Side chains at the interface of a minibinder and an Xre/MbcA/ParS-like antitoxin

The surface our binder covers is a mostly helical patch of the Antitoxin Xre/MbcA/ParS-like toxin-binding domain-containing protein, where alanines, leucines and a tyrosine lie among polar and charged side chains. The binder is a helical minibinder of 88 residues. Every structure and outcome here is computed, and none comes from an experiment.

Target sequence: MLAELLPAPAYHNYRCRLEASLQITLDASEQEIHALIVAGFAAERVKMFSDLGVYDAAALNQIIPLATLYTRLARNQRLSLGESDRLFRLAHVTAMAEALFGDVKKARRWLSKPKQRFAWQPPIALLSTTQGTRMVEELLIQVAEGLAL

Starting binder sequence: SNDMSPEDKKADAAIEKSADKKVGKLSNMQLEVVGEPDPEIAEAKAAEVQALVKKLNPEEQKIARMVLKFVDEDGQRKRKEAEEEALQ

Modelled complex:
């Protein structure tokens, strides 16, 4: 994961945030994380992001249509593989930004503000694809390298 | 926990797809309500949404009410955050 290129204190904070959001243990390997995504996260993880104010309704709808989410919650069902992959990309990039900036509000503003390098799309909109997610990861790493003295 | 047969999984998927389409339309309409600056227009749109909810079957109505509540609360939170940011 490109998150491993963060400075060591930031990488630890990133893992702590990932554990809190998705219940991915601090020592989980990439292979174990992949298995958790394939198995599917509990639908409650998406609701928790909403309750914490991390993402608005439109952003959550990109992970899973809201009607589908509430049906899964009512039936105690898990997310699909595709829904879990989108949730992971969102949680992963959010945790990187929060760990890097050290301020949740600053990280959320950064992820939501249009950027010229992304054709005036906000970084959060790029997370709809693996390629867009990598572009955001690379930018965060470049910011981290510019902050290192 | 409920293990479902292949036939039950297919039937559940079809119900989920139908509810997703109907409730998804209502969700989008409610986003328009939340984003509407004119309170009289917003009220008229909200009444239209509620009338459509009443045409749904009981399970769809339950899901719709939860989704619409979420959209309303999310919109209120966003307006509060925007007001706070404007004051900085």
């Amino acid at each position: 994961m490109l998150a491993e290129l963060l400075p060591a204190p930031a990488y630890h904070n990133y893992r702590c945030r990932l554990e809190a959001s998705l219940q991915i243990t601090l020592d989980a390997s990439e292979q174990e994380i992949h298995a958790l995504i394939v198995a599917g996260f509990a639908a409650e993880r998406v609701k928790m992001f909403s309750d914490l104010g991390v993402y608005d309704a439109a952003a959550l709808n990109q992970i899973i249509p809201l009607a589908t989410l509430y049906t899964r919650l009512a039936r105690n069902q898990r997310l699909s593989l595709g829904e879990s992959d989108r949730l992971f990309r969102l949680a992963h990039v959010t945790a990187m930004a929060e760990a890097l900036f050290g301020d949740v509000k600053k990280a959320r503003r950064w992820l939501s503000k249009p950027k010229q390098r992304f054709a005036w799309q906000p970084p959060i909109a790029l997370l709809s694809t693996t390629q867009g997610t990598r572009m955001v990861e690379e930018l965060l790493i470049q910011v981290a390298e510019g902050l290192a003295l | 926990s409920n293990d479902m047969s292949p036939e039950d999984k297919k039937a559940d998927a079809a119900i989920e797809k139908s509810a997703d389409k109907k409730v998804g339309k209502l969700s989008n309409m409610q986003l328009e309500v939340v984003g509407e600056p004119d309170p009289e227009i917003a009220e008229a749109k909200a009444a239209e949404v509620q009338a459509l909810v009443k045409k749904l079957n009981p399970e769809e109505q339950k899901i719709a009410r939860m989704v619409l509540k979420f959209v309303d609360e999310d919109g209120q939170r966003k307006r509060k955050e925007a007001e706070e940011e404007a004051l900085q």

On the target, Ala57, Leu60, Leu66, Ala67 and Tyr70 supply nonpolar surface, Asn61, Thr68 and Thr71 offer hydrogen bonds, and Asp56 and Arg75 bring charge. The binder meets this patch with its first and third helices. Similar residue numbers occur on both sides of the interface, so watch which chain is meant.

1. What happens if binder Val23, in the first helix, changes to Leu? Prediction: the mutant ranks about level with the starting design, so Val23 stays. Valine rests against target Ala67, whereas the longer leucine only grazes target Ala67 and Thr71, and binder Glu16 stops packing against that threonine. An extra carbon does not automatically mean closer packing.

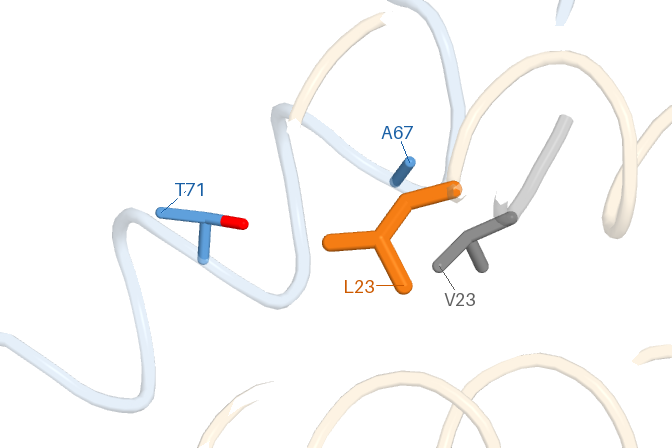
Binder Val23 to Leu beside target Ala67 and Thr71, with the old side chain in gray, the new one in orange and target residues in blue. These views use one predicted model apiece and draw its polar contacts as dashes; the discussion ignores those that don't recur across predictions.

2. How does the binder fare with Ile15 to Arg, which puts a positive charge in place of a nonpolar side chain in the first helix? Prediction: it ranks higher and becomes the best design so far. Neither side chain keeps a steady hold on the target, so direct contacts do not explain the gain. Arginine may simply suit a position exposed to water. Arg15 is carried forward.

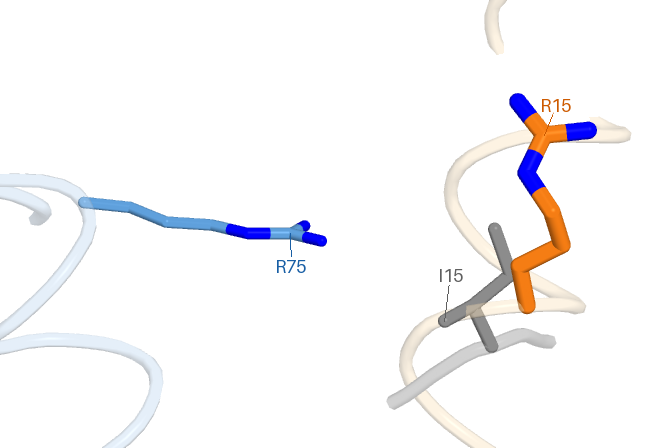
Binder Ile15 to Arg, shown with target Arg75.

3. In the binder's third helix, what comes of Phe70 to Val? Prediction: this mutant ranks lower than the best design so far. The phenylalanine ring lies against target Ser50, Ala57, Leu60, Leu66 and Tyr70, but with valine the binder cannot be placed on the target with confidence. Valine is also nonpolar, yet probably too short to span that surface. Phe70 stays.

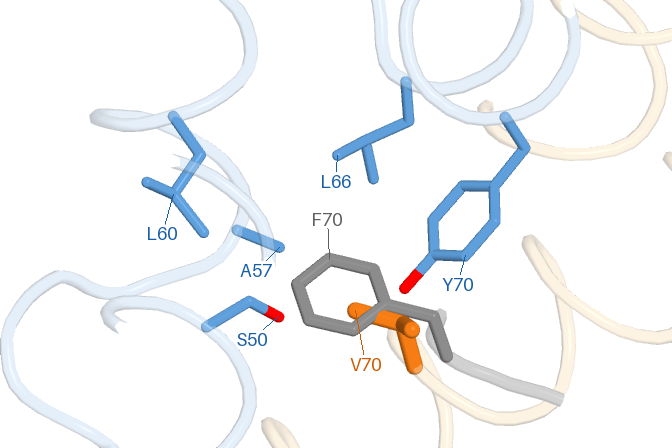
Binder Phe70 to Val, with target Ser50, Ala57, Leu60, Leu66 and Tyr70.

4. And if binder Phe70 goes to Ile? Prediction: the ranking is essentially unchanged, and Phe70 is kept. The binder now sits differently, however, with isoleucine against target Tyr70, Leu73 and Ala74. Of the ring's former partners, only target Tyr70 remains. A similar ranking can thus conceal a different arrangement, and it is no evidence that isoleucine can fill the ring's place.

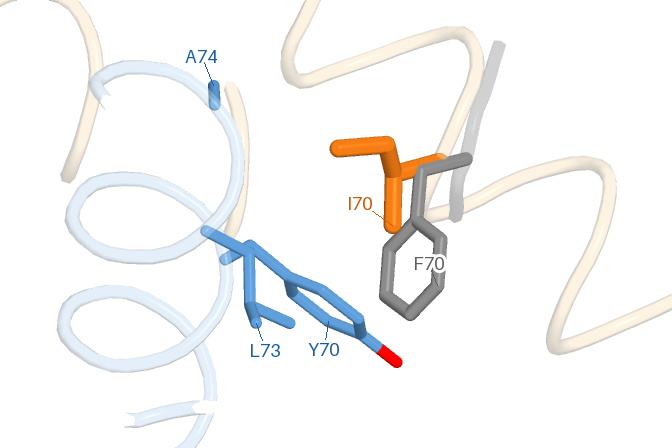
Binder Phe70 to Ile, with the old binder laid onto the new pose and target Tyr70, Leu73 and Ala74 drawn.

5. Back in the binder's first helix, what does Val23 to Met do? Prediction: the design ranks lower, and the substitution is dropped. Where valine sits against target Ala67, the long, flexible methionine leaves no reliable model of the complex. Since leucine is tolerated but makes only light contact, this spot seems to offer little reward for length and to suit a compact side chain.

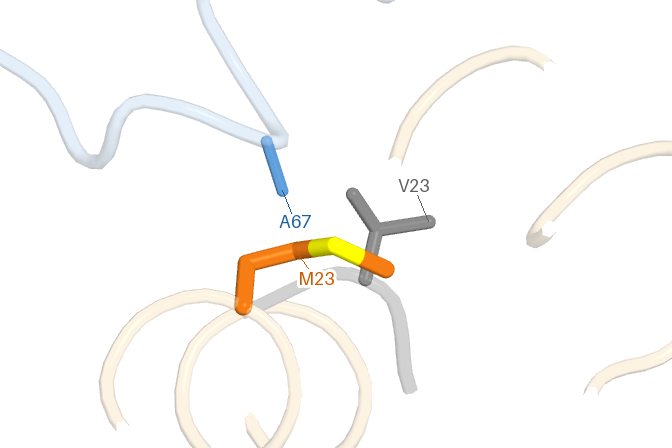
Binder Val23 to Met, next to target Ala67.

6. Suppose binder Phe70 changes to Gln, a neutral amide: where does that rank? Prediction: far lower than the best design so far, which keeps Phe70. No dependable placement emerges, so there are no new contacts to inspect. The ring's partners include target Leu60 and Leu66, whose side chains cannot hydrogen-bond, and an amide buried against them would probably give up water for little return.

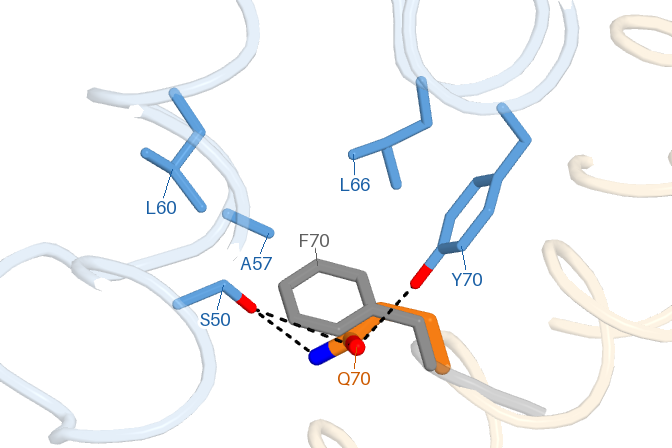
Binder Phe70 to Gln, among target Ser50, Ala57, Leu60, Leu66 and Tyr70.

7. What follows from Asp20 to Ser, which removes a charge from the binder's first helix? Prediction: the mutant holds about the same rank, and Asp20 remains. Aspartate hydrogen-bonds to target Thr68 and Thr71 and also leans on the former, while serine keeps just the bond to target Thr68. Meanwhile, target Arg75 trades its salt bridge with binder Glu16 for one with binder Asp12. This polar region appears able to rearrange at little cost.

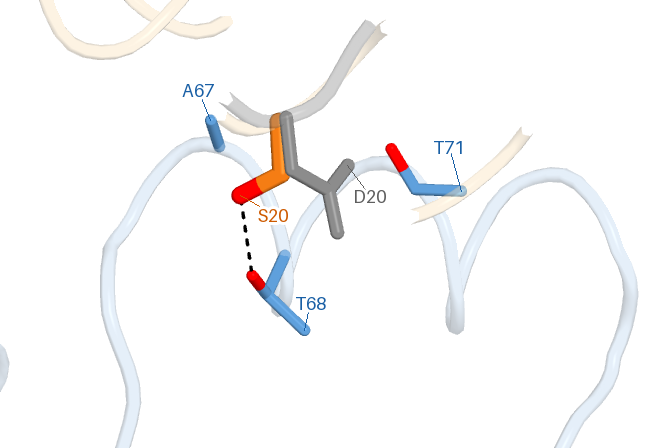
Binder Asp20 to Ser, with target Ala67, Thr68 and Thr71.

8. How about binder Phe70 to Glu, which brings in a negative charge? Prediction: the result ranks lower and is set aside. The ring's packing around target Leu60, Leu66 and Tyr70 gives way to a complex too uncertain to interpret. Burying a carboxylate on a largely nonpolar surface is a likely penalty, although the contacts do not tell us why glutamine fares worse still.

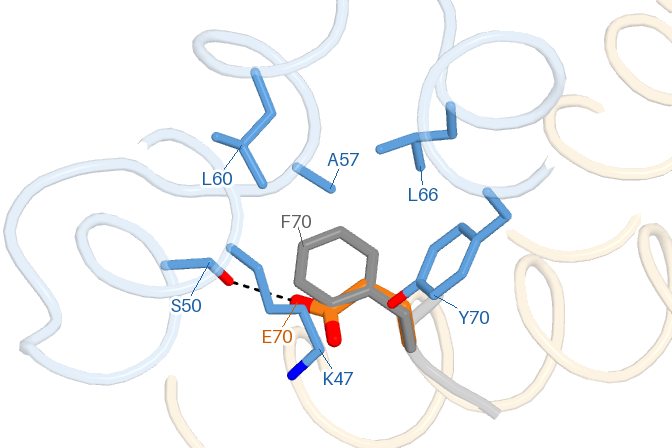
Binder Phe70 to Glu, with target Lys47, Ser50, Ala57, Leu60, Leu66 and Tyr70.

9. One turn further along the binder's third helix, what is the effect of Asp74 to His? Prediction: this mutant ranks far lower, so Asp74 stays. Aspartate fits against target Asp56 and Ala57 and hydrogen-bonds to the backbone of that alanine. With histidine, the binder finds no convincing position. A short carboxylate is a good acceptor for a backbone NH, and the bulkier ring probably cannot reproduce that geometry.

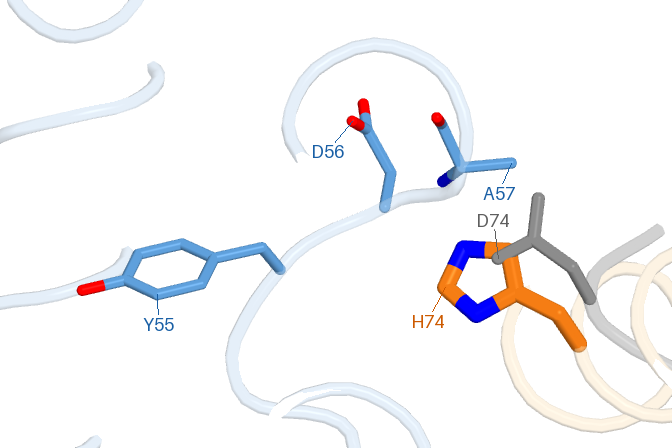
Binder Asp74 to His, beside target Tyr55, Asp56 and Ala57.

10. What would you expect from Arg77 to Ile, also in the binder's third helix? Prediction: it ranks lower, and Arg77 is retained. Arginine only brushes target Gly53, Tyr55 and Asp56, and isoleucine makes no lasting contact. Elsewhere, binder Leu31 gains packing against target Ala58, while binder Ile63 loses it against target Thr71. A long, positive side chain near target Asp56 may contribute more than its light contacts suggest.

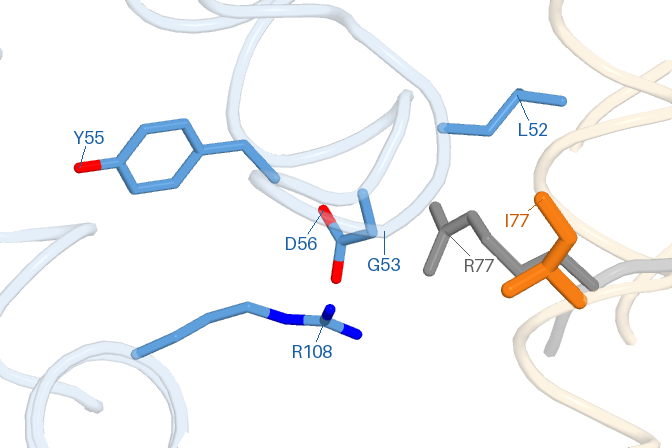
Binder Arg77 to Ile, with target Leu52, Gly53, Tyr55, Asp56 and Arg108.

11. Where does Val71 to Ile, one added carbon in the binder's third helix, leave the design? Prediction: it ranks higher, giving a new best design so far. Valine hardly reaches target Leu66, whereas isoleucine settles against it. The added carbon plausibly closes a small nonpolar gap while preserving the branched shape, and the gain comes even though binder Ile63 loses contact with target Thr71. Ile71 goes forward with Arg15.

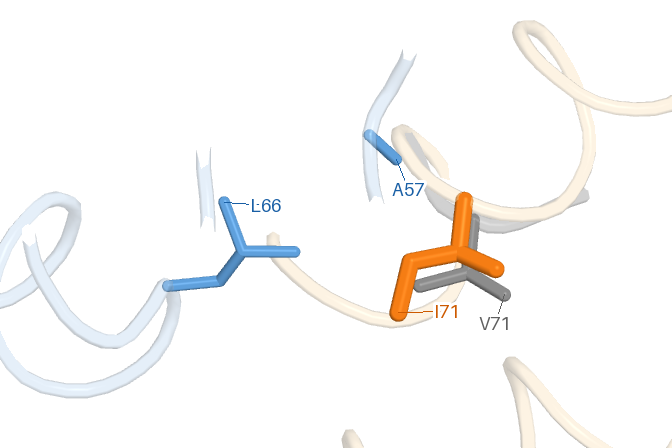
Binder Val71 to Ile, near target Ala57 and Leu66.

12. What if binder Val67, a turn earlier in that helix, changes to Ala? Prediction: the mutant ranks far lower and is not kept. Valine touches both Leu66 and Tyr70 of the target, but alanine reaches only the tyrosine. The losses spread: target Thr71 loses its packing with binder Glu16 and its hydrogen bond with binder Asp20, and binder Ile63 comes away from target Tyr70. The valine's bulk seems to help seat both helices.

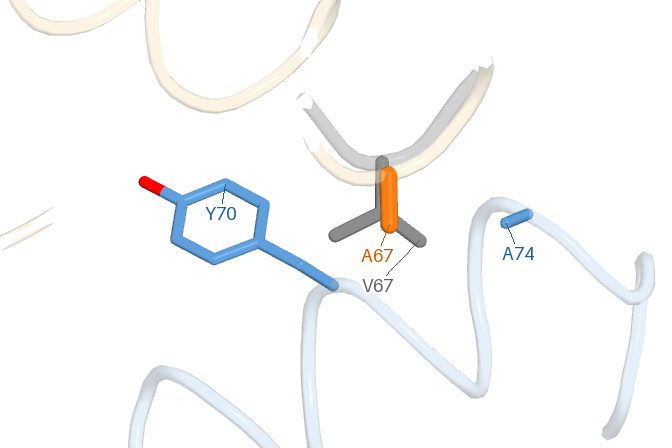
Binder Val67 to Ala, with the old binder laid onto the new pose and target Tyr70 and Ala74 drawn.

13. Toward the end of the binder's third helix, how does Glu81 to Tyr turn out? Prediction: there is no real change in rank, and the best design so far stands. Glutamate forms a salt bridge with target Arg108, while tyrosine merely skims target Leu52. The bridge therefore looks dispensable, as salt bridges often are when water can compete for both charges.

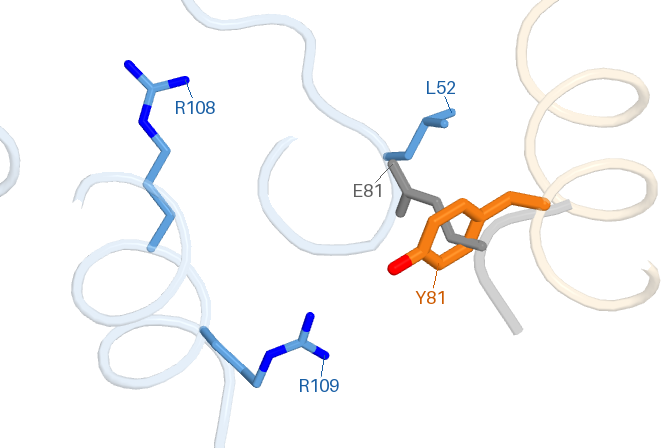
Binder Glu81 to Tyr, with target Leu52, Arg108 and Arg109.

14. What does a tyrosine do at another binder position, in Asp74 to Tyr? Prediction: the design ranks far lower, and Asp74 again stays. In place of aspartate's close fit at target Asp56 and Ala57, we get no trustworthy arrangement of the two chains. As with histidine, the likely trouble is a large ring where a small acceptor meets the target's backbone, though these mutants cannot separate size from lost charge.

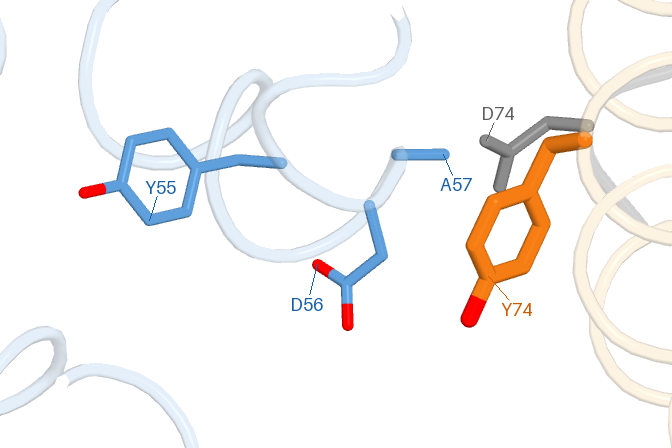
Binder Asp74 to Tyr, beside target Tyr55, Asp56 and Ala57.

15. What happens when Arg77 to Ser and Glu81 to Trp enter the binder's third helix together? Prediction: the pair ranks lower, and neither is adopted. In the best design so far, binder Arg77 lightly touches target Ser50 and binder Glu81 pairs with target Arg108. Neither replacement engages the target consistently, and binder Lys78 no longer packs against target Asp56. The earlier single substitutions make the loss of arginine a suspect, but serine and tryptophan are not tested separately.

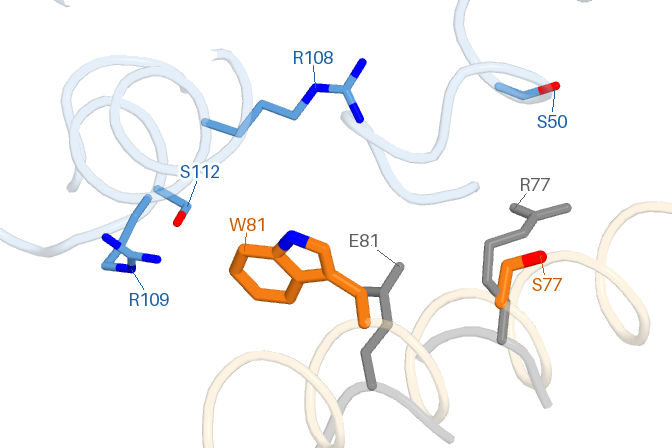
Binder Arg77 to Ser and Glu81 to Trp, with target Ser50, Arg108, Arg109 and Ser112.

16. How does the binder respond to Ile63 to Leu together with Glu81 to Leu, both in the third helix? Prediction: this mutant ranks higher, and both substitutions join the best design so far. Binder Leu63 lies against target Tyr70, as isoleucine does, while binder Leu81 gives up the bridge to target Arg108 and finds no regular partner. In the first helix, binder Asn28 gains a hydrogen bond to target Asn61, and binder Leu31 gains packing against target Ala58 and Asn61. A subtle reseating may explain the improvement, but neither substitution can take the credit alone.

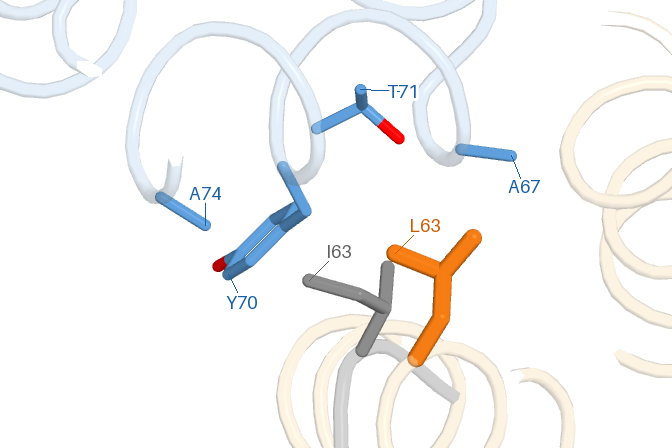
Binder Ile63 to Leu, with target Ala67, Tyr70, Thr71 and Ala74.

17. What of two aromatic substitutions in the binder's first helix, Val23 to Tyr and Leu31 to Phe? Prediction: together they rank far lower, and both are discarded. Beforehand, binder Val23 meets target Ala67, and binder Leu31 nestles against target Ala57, Ala58 and Asn61. Afterward, the binder's position is unresolved. Alanines bring a partner close to the target's backbone, so rings may crowd these spots, although either substitution or both could be responsible.

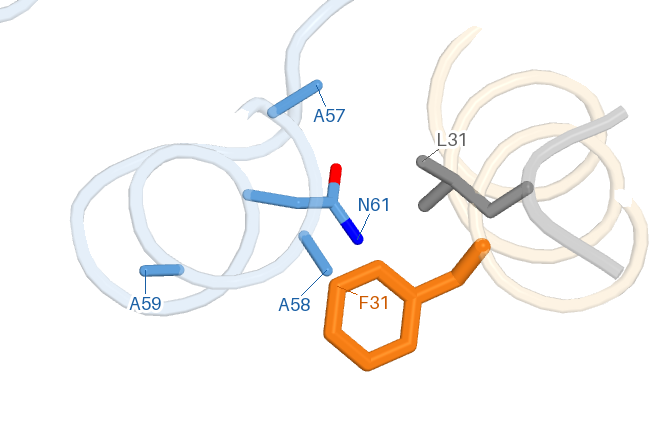
Binder Leu31 to Phe, with the mutant laid onto the earlier design's pose and target Ala57, Ala58, Ala59 and Asn61 drawn.

The best design overall is mutant 16, which carries Ile15 to Arg, Ile63 to Leu, Val71 to Ile and Glu81 to Leu. It ranks far higher than the starting design, and its interface is predicted with confidence.

Final binder sequence: SNDMSPEDKKADAAREKSADKKVGKLSNMQLEVVGEPDPEIAEAKAAEVQALVKKLNPEEQKLARMVLKFIDEDGQRKRKLAEEEALQ

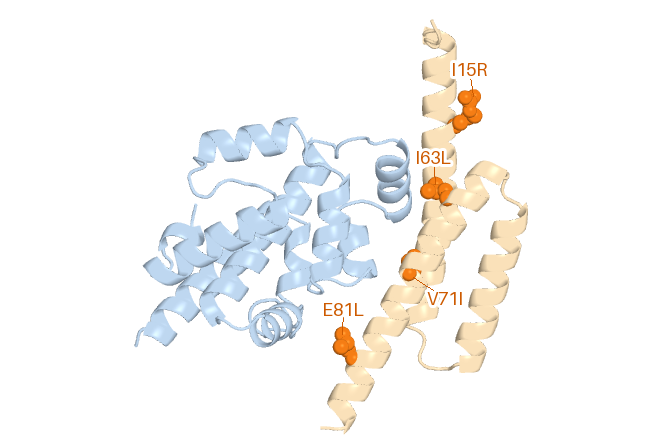
The whole final complex, with the target in pale blue, the binder in pale orange and the side chains that differ from the start as orange spheres.

So what does this target want from a binder? The predictions favor a closely fitted nonpolar face on the third helix. Binder Phe70 spreads its ring across target Ala57, Leu60, Leu66 and Tyr70, binder Val67 and Ile71 bring branched bulk to target Leu66, and binder Leu63, Met66 and Val67 cover target Tyr70. Beside this face, they favor a small hydrogen-bond acceptor, binder Asp74, at the backbone of target Ala57, with binder Lys78 pairing with target Asp56.

On the first helix, the favored design sets the aliphatic side chains of binder Val23 and Leu31 against the target's alanines. Binder Asp20 and Asn28 hydrogen-bond to target Thr71 and Asn61, respectively, while binder Asp12 and Glu16 join the third helix's Glu59 in offering negative charge to target Arg75. Arginine is preferred at binder positions 15 and 77 despite little or no direct contact, and binder positions 20 and 81 allow some latitude. Within the binder, the predictions argue against shrinking Val67, putting valine or a polar side chain in place of Phe70, placing a ring at position 74, lengthening Val23 to methionine, or making positions 23 and 31 aromatic together.